Interviewer: Which surface of the target does this binder cover?

Designer: The target is the THUMP domain of ribosomal RNA large subunit methyltransferase K/L from Photobacterium profundum. The binder lines its first strand up against an exposed target strand, so the two backbones hydrogen-bond like neighbours in a sheet. Its other strands reach a nearby patch rich in positive charge. The poses and the verdicts on binding all come from a computational model scoring predicted interfaces; none of this is measured.

Interviewer: Here are the sequences we start from.
Target: TAYRCCLWTRISSRIIQVLSEFTVRDDMDLYLGAAAINWTEYFSNATRIVVDFNGTNREIRNSQYGAMKVKDAIVDRFTKADLRRPNIDREQPDLRIHMRLSGEKGVLGLDM
Starting binder, the first parent: HSGLLIINIYAAKKYYSDGVELAKLLKEKYGNRPKKITVIAMPSFYDGQWYEIDFENDPNDYEFKSLKEAKEFIEKLN

Predicted structure:
Amino acid sequence: TAYRCCLWTRISSRIIQVLSEFTVRDDMDLYLGAAAINWTEYFSNATRIVVDFNGTNREIRNSQYGAMKVKDAIVDRFTKADLRRPNIDREQPDLRIHMRLSGEKGVLGLDM
Amino acid sequence: HSGLLIINIYAAKKYYSDGVELAKLLKEKYGNRPKKITVIAMPSFYDGQWYEIDFENDPNDYEFKSLKEAKEFIEKLN
Repeated sequence: TAYRCCLWTRISSRIIQVLSEFTVRDDMDLYLGAAAINWTEYFSNATRIVVDFNGTNREIRNSQYGAMKVKDAIVDRFTKADLRRPNIDREQPDLRIHMRLSGEKGVLGLDM
Repeated sequence: HSGLLIINIYAAKKYYSDGVELAKLLKEKYGNRPKKITVIAMPSFYDGQWYEIDFENDPNDYEFKSLKEAKEFIEKLN
């Protein structure tokens, strides 16, 4: 009855625009895979971004560290293009960068 | 009345309906139990498609190369 309906479920969904799939054995693989994307073609340095890093593997055991490596690759792409780096904003980002590790499989995309 | 089942779906556009289908099955299985579950439905270079079900605080990997396999896994859950 109505009392049983007080237990509730939250279902949320995010559509990911997949940009790349690459092998991630270590942090160098992670950096290079992320750096291979021409980020400046997807958003400008005025965009506030955050990297959501999901999962770990045997070599990358800390998702915060993984997120930092992806962020470094993005920032380096802007810097190498002689552009100011985009701001990182965890609270109110304009764009979420989605990274997921499943074993050695990495999937990197835009969370729209 | 406490307990929240949270299901987060991350899917490429092509696989979104698959992700929703898996989430519905998980809701049927766990509707009254507090859990946080992530459903992944994405393309894969080698396999065509890739599905994952990740339970909060469970270190095991639950990965599937077909929707059928993912659904069968859910059917067998306790």

Designer: On the binder, L5, I7, I9 and A11 pair by backbone with the target strand from W8 to I16. Binder P43 and M42 cover target V18 and I16, while binder E52 and W50 face target R100 and K105.

Interviewer: Take P43E first. In the parent, P43 sits on strand 2 and packs against target V18. Is predicted binding worse or better with this mutation?

Designer: Much worse, so the parent stays. The model finds no pose it trusts, which leaves no new contacts to read. Probably a charged side chain is a poor partner for greasy V18.

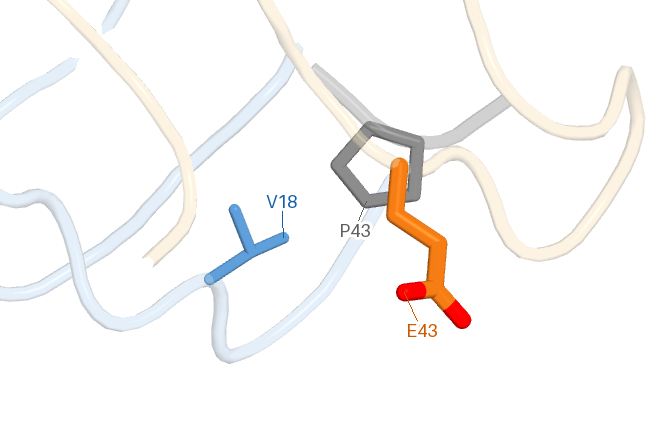
Close-up of P43E, with the old side chain gray, the new one orange and target V18 blue. Dashes in these pictures mark polar contacts in a single prediction; the discussion ignores those that don't recur across predictions.

Interviewer: Next is E52M. E52, on strand 3, makes a salt bridge with target R100 and a hydrogen bond to target S102. Say whether the mutation hurts or helps predicted binding.

Designer: It hurts, by a large predicted margin, and the parent is kept. The variant's placement is too uncertain to give contacts. Methionine has no charge to offer R100, which is the likely problem.

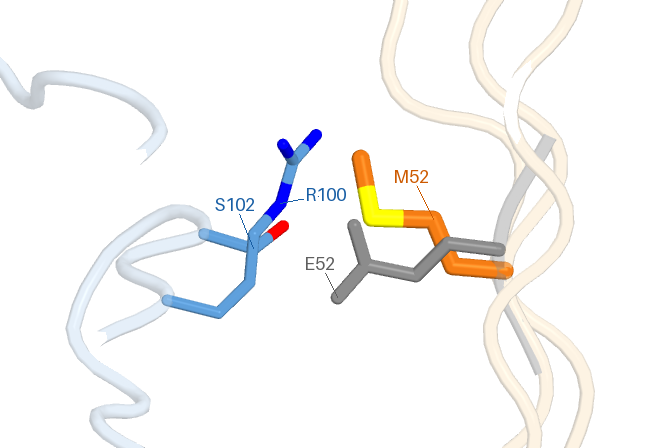
Close-up of E52M beside target R100 and S102.

Interviewer: Now a double variant, W50M/E52I. W50 packs on target K105, and E52 holds R100 and S102 as before. Is predicted binding lost?

Designer: Yes, it declines plainly, and the parent is unchanged. Again there is no reliable pose. E52I removes the negative charge, which may matter here too, but the pair can't tell us what W50M contributes.

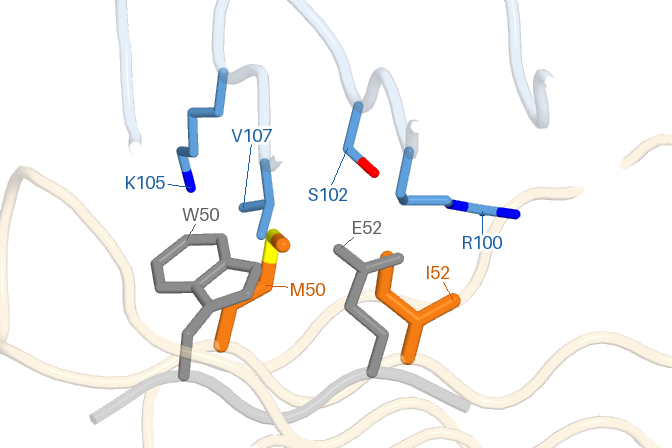
Close-up of W50M/E52I near target R100, S102, K105 and V107.

Interviewer: E52D keeps the charge on a shorter side chain, at the spot that bridges to R100 and bonds to S102. Should I expect it to leave predicted binding intact, or change it?

Designer: Leave it about the same, so the parent isn't replaced. D52 keeps the salt bridge with R100 but loses the hydrogen bond to S102. Elsewhere, binder D47 gains a salt bridge with target K105, M42 packs on V18 and W50 packs on R100. Keeping the negative charge is probably what spares this variant.

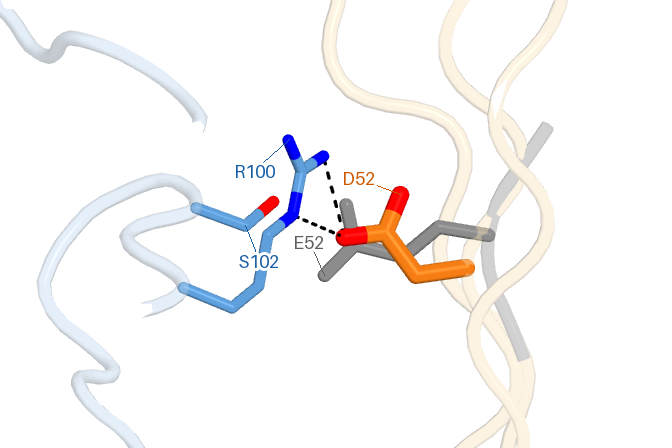
Close-up of E52D beside target R100 and S102.

Interviewer: L5K/P43E comes next. L5 pairs by backbone with target W8 and R10 and packs on T9; P43 packs on V18. Is predicted binding worse or better?

Designer: Far worse; the parent remains. The model can't place this variant with confidence. P43E does similar damage alone, so L5K's share is unknown, though a lysine adds positive charge near R10.

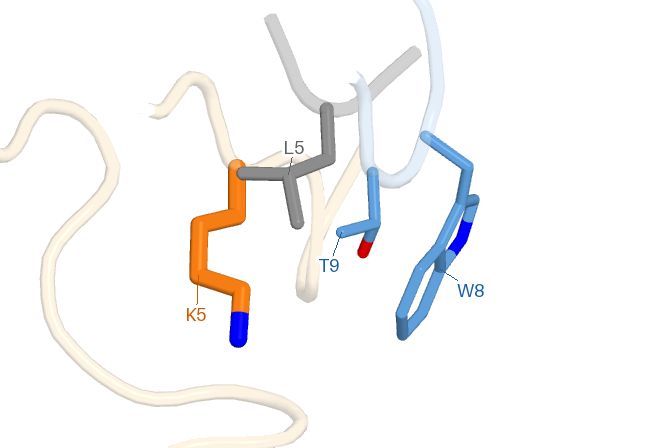
Close-up of L5K, from the L5K/P43E variant, beside target W8 and T9.

Interviewer: Then A12L/D54E. A12, in a loop, only grazes target I16 and V18, and D54, on strand 3, comes just within reach of R100. Say whether the pair hurts or helps predicted binding.

Designer: It hurts badly, and the parent stands. No dependable pose emerges. Leucine may simply be too big for the space A12 occupies, but with two mutations I can't assign the blame.

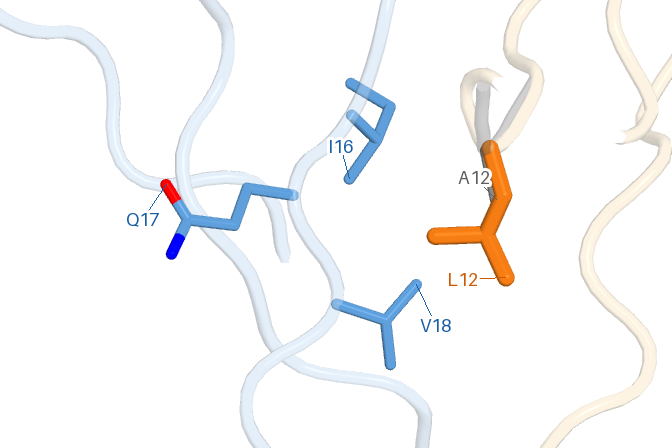
Close-up of A12L, from the A12L/D54E variant, laid onto the earlier pose near target I16, Q17 and V18.

Interviewer: What about A11F/I40E? A11 pairs by backbone with target R14 and I16, and I40, on strand 2, packs on R100. Is predicted binding lost?

Designer: Yes, it drops sharply, and we keep the parent. The contacts of F11 and E40 can't be read from so doubtful a pose. Phenylalanine is much bulkier than alanine, a possible cause, but E40 could be at fault instead.

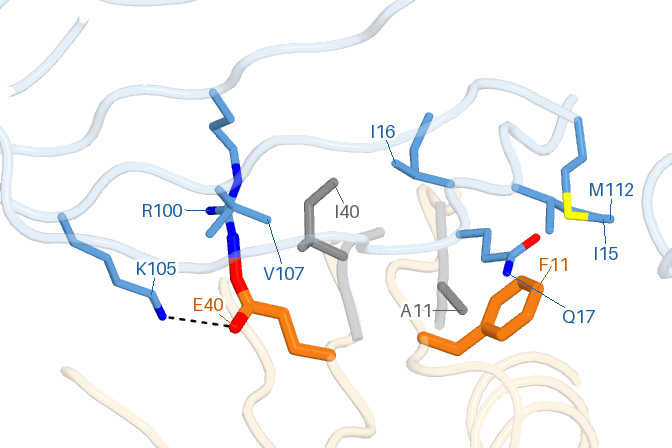
Close-up of A11F/I40E, with target I16, R100 and K105 among the residues drawn.

Interviewer: A12L now stands alone, at the loop position that lightly touches I16 and V18. Should I expect it to leave predicted binding intact, or change it?

Designer: Change it, much for the worse, so the parent holds. There is still no trustworthy pose, but this isolates the mutation: A12L is damaging by itself. Size remains the likely reason.

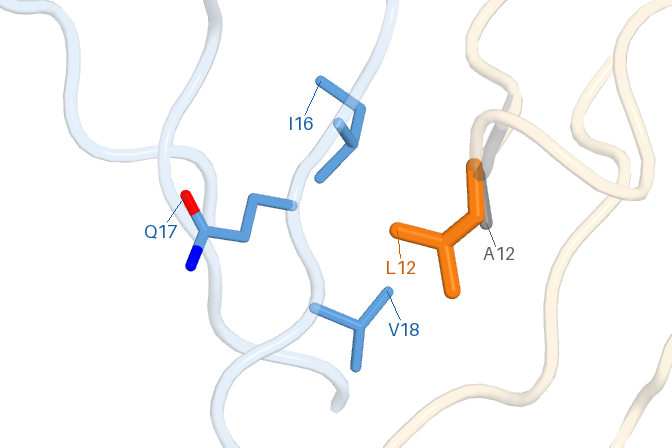
Close-up of A12L alone, laid onto the earlier pose near target I16, Q17 and V18.

Interviewer: E52K reverses the charge at the residue that bridges to R100 and bonds to S102. Is predicted binding worse or better?

Designer: Worse, and the parent carries on. The pose is unreliable. A lysine facing an arginine should repel it, though charge alone doesn't explain why K is predicted to do less harm than M.

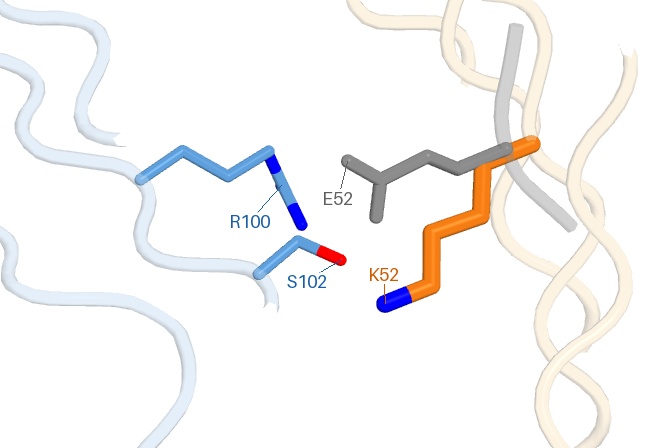
Close-up of E52K beside target R100 and S102.

Interviewer: On strand 1, I9W. I9 pairs by backbone with target S12 and R14, and its side chain packs on S13. Does the mutation hurt or help predicted binding?

Designer: It hurts a great deal, leaving the parent in place. The model no longer settles on a pose. Tryptophan is probably too large to sit where isoleucine does against small S13.

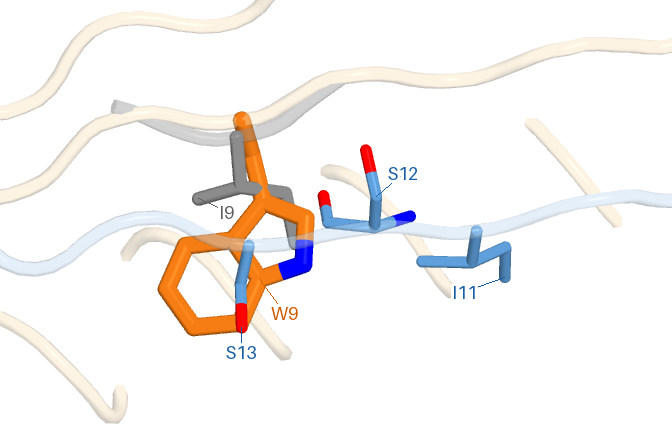
Close-up of I9W, laid onto the earlier pose beside target I11, S12 and S13.

Interviewer: D54E on its own, then. D54 sits at the edge of contact with R100. Is predicted binding lost?

Designer: Yes, it declines, though less steeply than with A12L, and the parent stays. No confident contacts can be listed. Charge is unchanged, so the extra length may be awkward, but nothing in the contacts shows why.

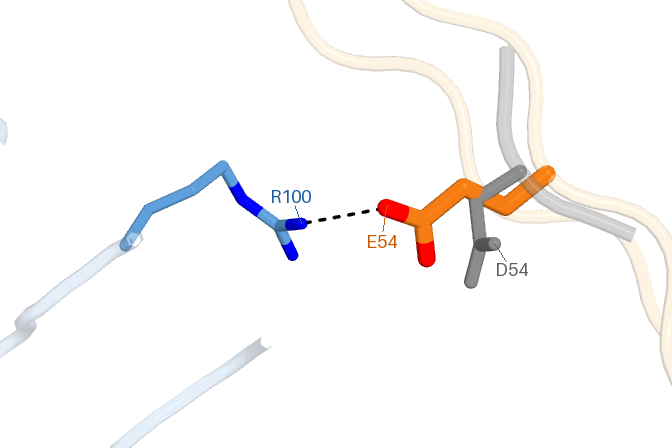
Close-up of D54E beside target R100.

Interviewer: A12I/G31N is next. A12 lightly touches I16 and V18, and G31, in another loop, brushes target T9. Should I expect predicted binding to stay intact, or to change?

Designer: To change for the worse, with no new parent. The pose is again uncertain. Isoleucine is another larger side chain at 12, consistent with a lack of room, but G31N may share the fault.

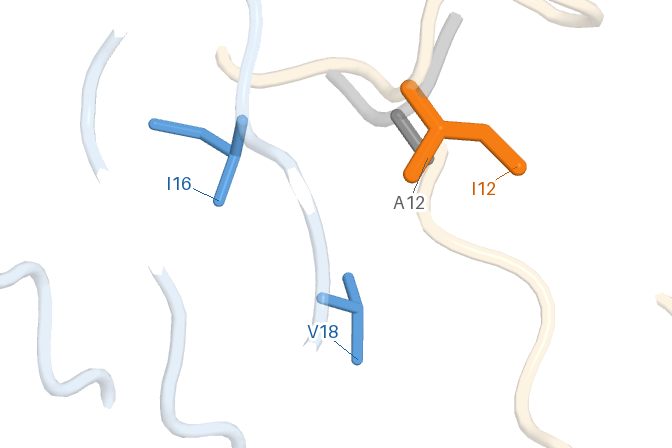
Close-up of A12I, from the A12I/G31N variant, near target I16 and V18.

Interviewer: And G3Y/A12M? G3 lies close to target L7 and W8 with little real contact, and A12 is as before. Is predicted binding worse or better?

Designer: Far worse, and the parent is retained. The interface can't be modelled with confidence. M12 again adds bulk where alanine sits, while the effect of Y3 can't be separated.

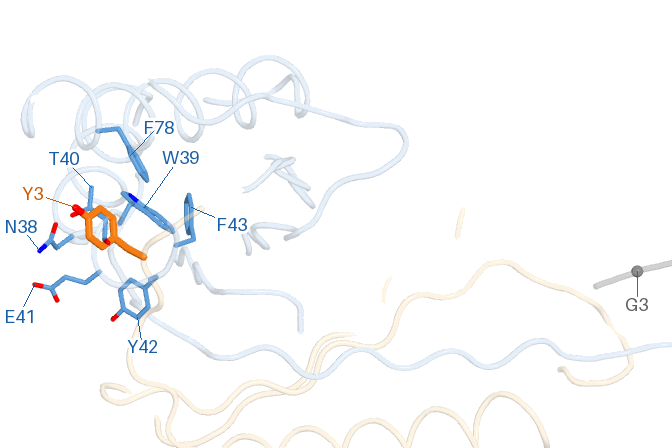
Close-up of G3Y, from the G3Y/A12M variant, laid onto the earlier pose, with target W39, Y42 and F43 among the residues drawn.

Interviewer: Now I40Y. I40 packs on R100 from strand 2. Say whether the mutation hurts or helps predicted binding.

Designer: It helps, by a large predicted margin, so the variant with Y40 becomes the parent. Y40 packs on both H98 and R100 of the target, and binder E63 gains a hydrogen bond to S102. An aromatic ring probably suits the histidine and arginine better than isoleucine does.

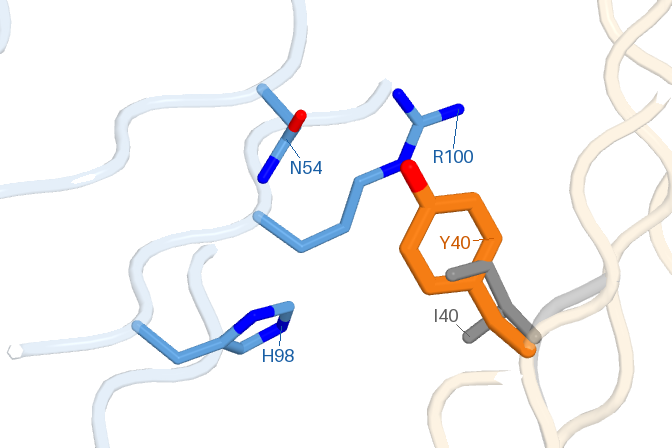
Close-up of I40Y beside target N54, H98 and R100.

Interviewer: From that parent, Y16I/F45K. Y16, on helix 1, hydrogen-bonds to target S13 and packs on S13 and I15; F45, in a loop, has a backbone hydrogen bond to target E21. Is predicted binding lost?

Designer: Yes, severely, and the Y40 parent stays. The whole pose shifts: I16 packs on target Q17 and M112, K45 holds no steady contact, and L4 leaves W8 and T9. Isoleucine can't replace the tyrosine's hydrogen bond, which may contribute, but the two mutations aren't separated.

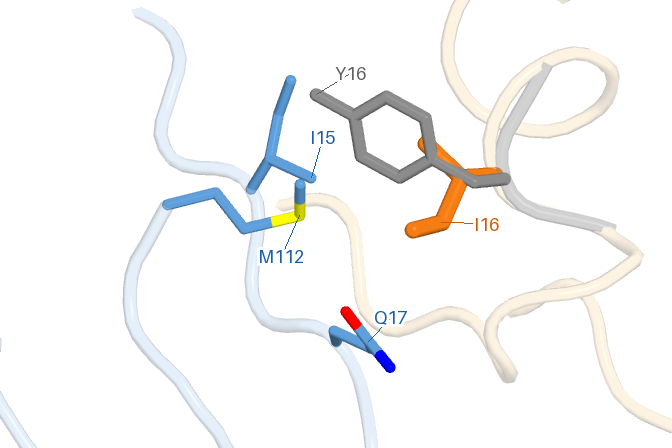
Close-up of Y16I, from the Y16I/F45K variant, with the old binder laid onto the new pose near target I15, Q17 and M112.

Interviewer: A12Y puts a large ring where alanine lightly touches I15, I16 and V18. Should I expect it to leave predicted binding intact, or change it?

Designer: Change it, very much for the worse; the parent is kept. No firm pose comes out. The result fits the idea that position 12 has little space.

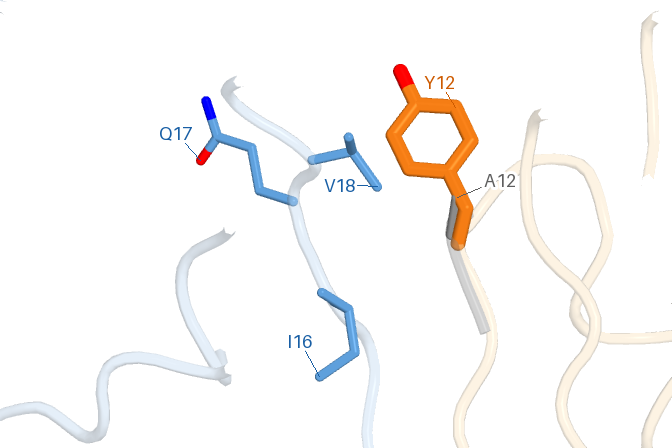
Close-up of A12Y near target I16, Q17 and V18.

Interviewer: L4R/F45K, two loop mutations. L4 packs on W8 and T9, and F45 makes its backbone hydrogen bond to E21. Is predicted binding worse or better?

Designer: Better, so this variant, which also carries Y40, is the new parent. K45 keeps the backbone bond, and its side chain adds a hydrogen bond to E21's backbone and packs on E21. Opposite charges probably help there. R4 still packs on W8 but loses T9 and sits near the like-charged R10, so its own effect is unclear.

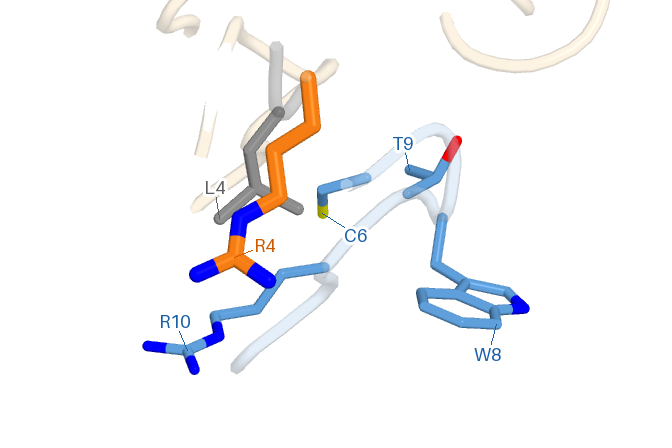
Close-up of L4R, from the L4R/F45K variant, near target C6, W8, T9 and R10.

Interviewer: Does A12L behave differently in this parent? A12 still only skims I15, I16 and V18. Say whether it hurts or helps predicted binding.

Designer: It hurts, as heavily as before, and the parent is untouched. The model has no confidence in the pose. The changes at 4, 40 and 45 evidently don't make leucine acceptable, and crowding remains the simplest explanation.

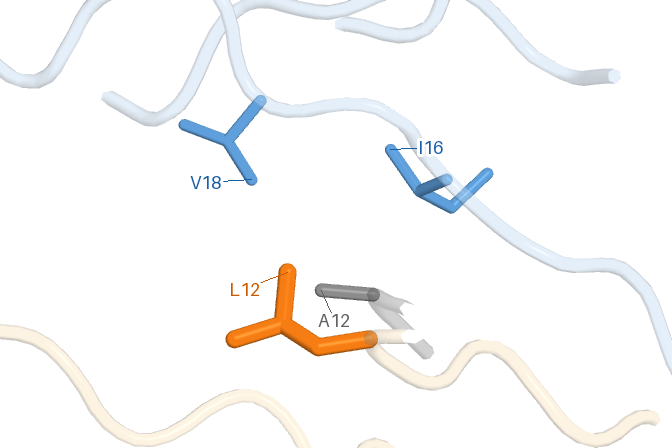
Close-up of A12L in the newer parent, near target I16 and V18.

Interviewer: N8E/E52Q. N8, on strand 1, hydrogen-bonds to S12, and E52 holds R100 and S102. Is predicted binding lost?

Designer: Yes, by a wide margin, and the parent stays. Its contacts can't be trusted. Q52 is close in size to glutamate but uncharged, which probably weakens its hold on R100; how much N8E adds is unknown.

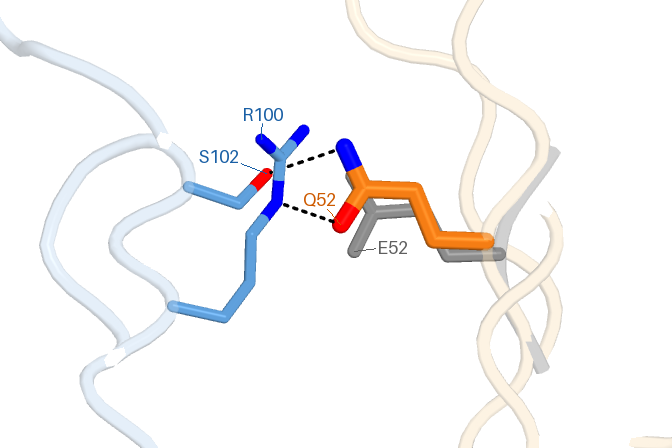
Close-up of E52Q, from the N8E/E52Q variant, beside target R100 and S102.

Interviewer: Which design stands at the end?

Designer: The parent carrying L4R/I40Y/F45K. It is predicted to bind far better than the starting design, with a confident modelled interface. In that model, binder D54 also forms a salt bridge with R100.
Final binder: HSGRLIINIYAAKKYYSDGVELAKLLKEKYGNRPKKITVYAMPSKYDGQWYEIDFENDPNDYEFKSLKEAKEFIEKLN

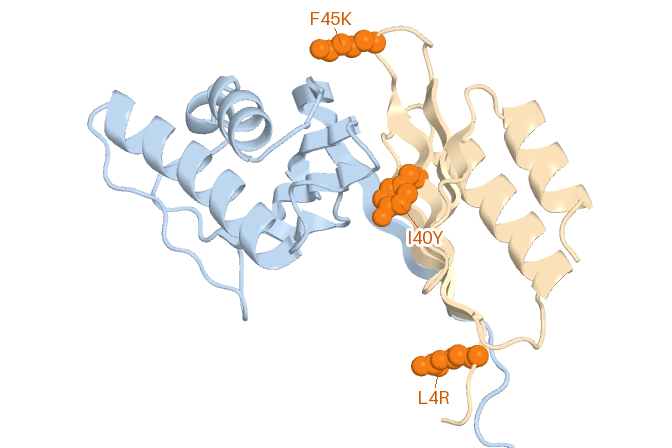
The whole final complex, target pale blue and binder pale orange, with the side chains that differ from the start as orange spheres.

Interviewer: So what does this target want from a binder?

Designer: The predictions favor a first strand that keeps its backbone pairing with target W8 to I16. Isoleucine suits position 9 and tryptophan doesn't; L5K and A11F also fail, but only in pairs. Position 12 should stay small: L and Y fail alone, and I and M fail alongside other mutations.

Around R100, position 52 needs a negative charge. D matches E, M and K fall alone, and I and Q fall in pairs. Position 54 prefers D to the longer E, for reasons the contacts don't show. Position 40 favors tyrosine, near H98 and R100, over isoleucine.

Position 43 should keep its proline on V18 and avoid glutamate. A lysine at 45 looks well placed for E21, but it gains only together with L4R, so the credit is shared. Y16 is probably worth keeping for S13, though its loss is tested only alongside F45K. Above all, avoid bulk at position 12 and the loss of negative charge at 52.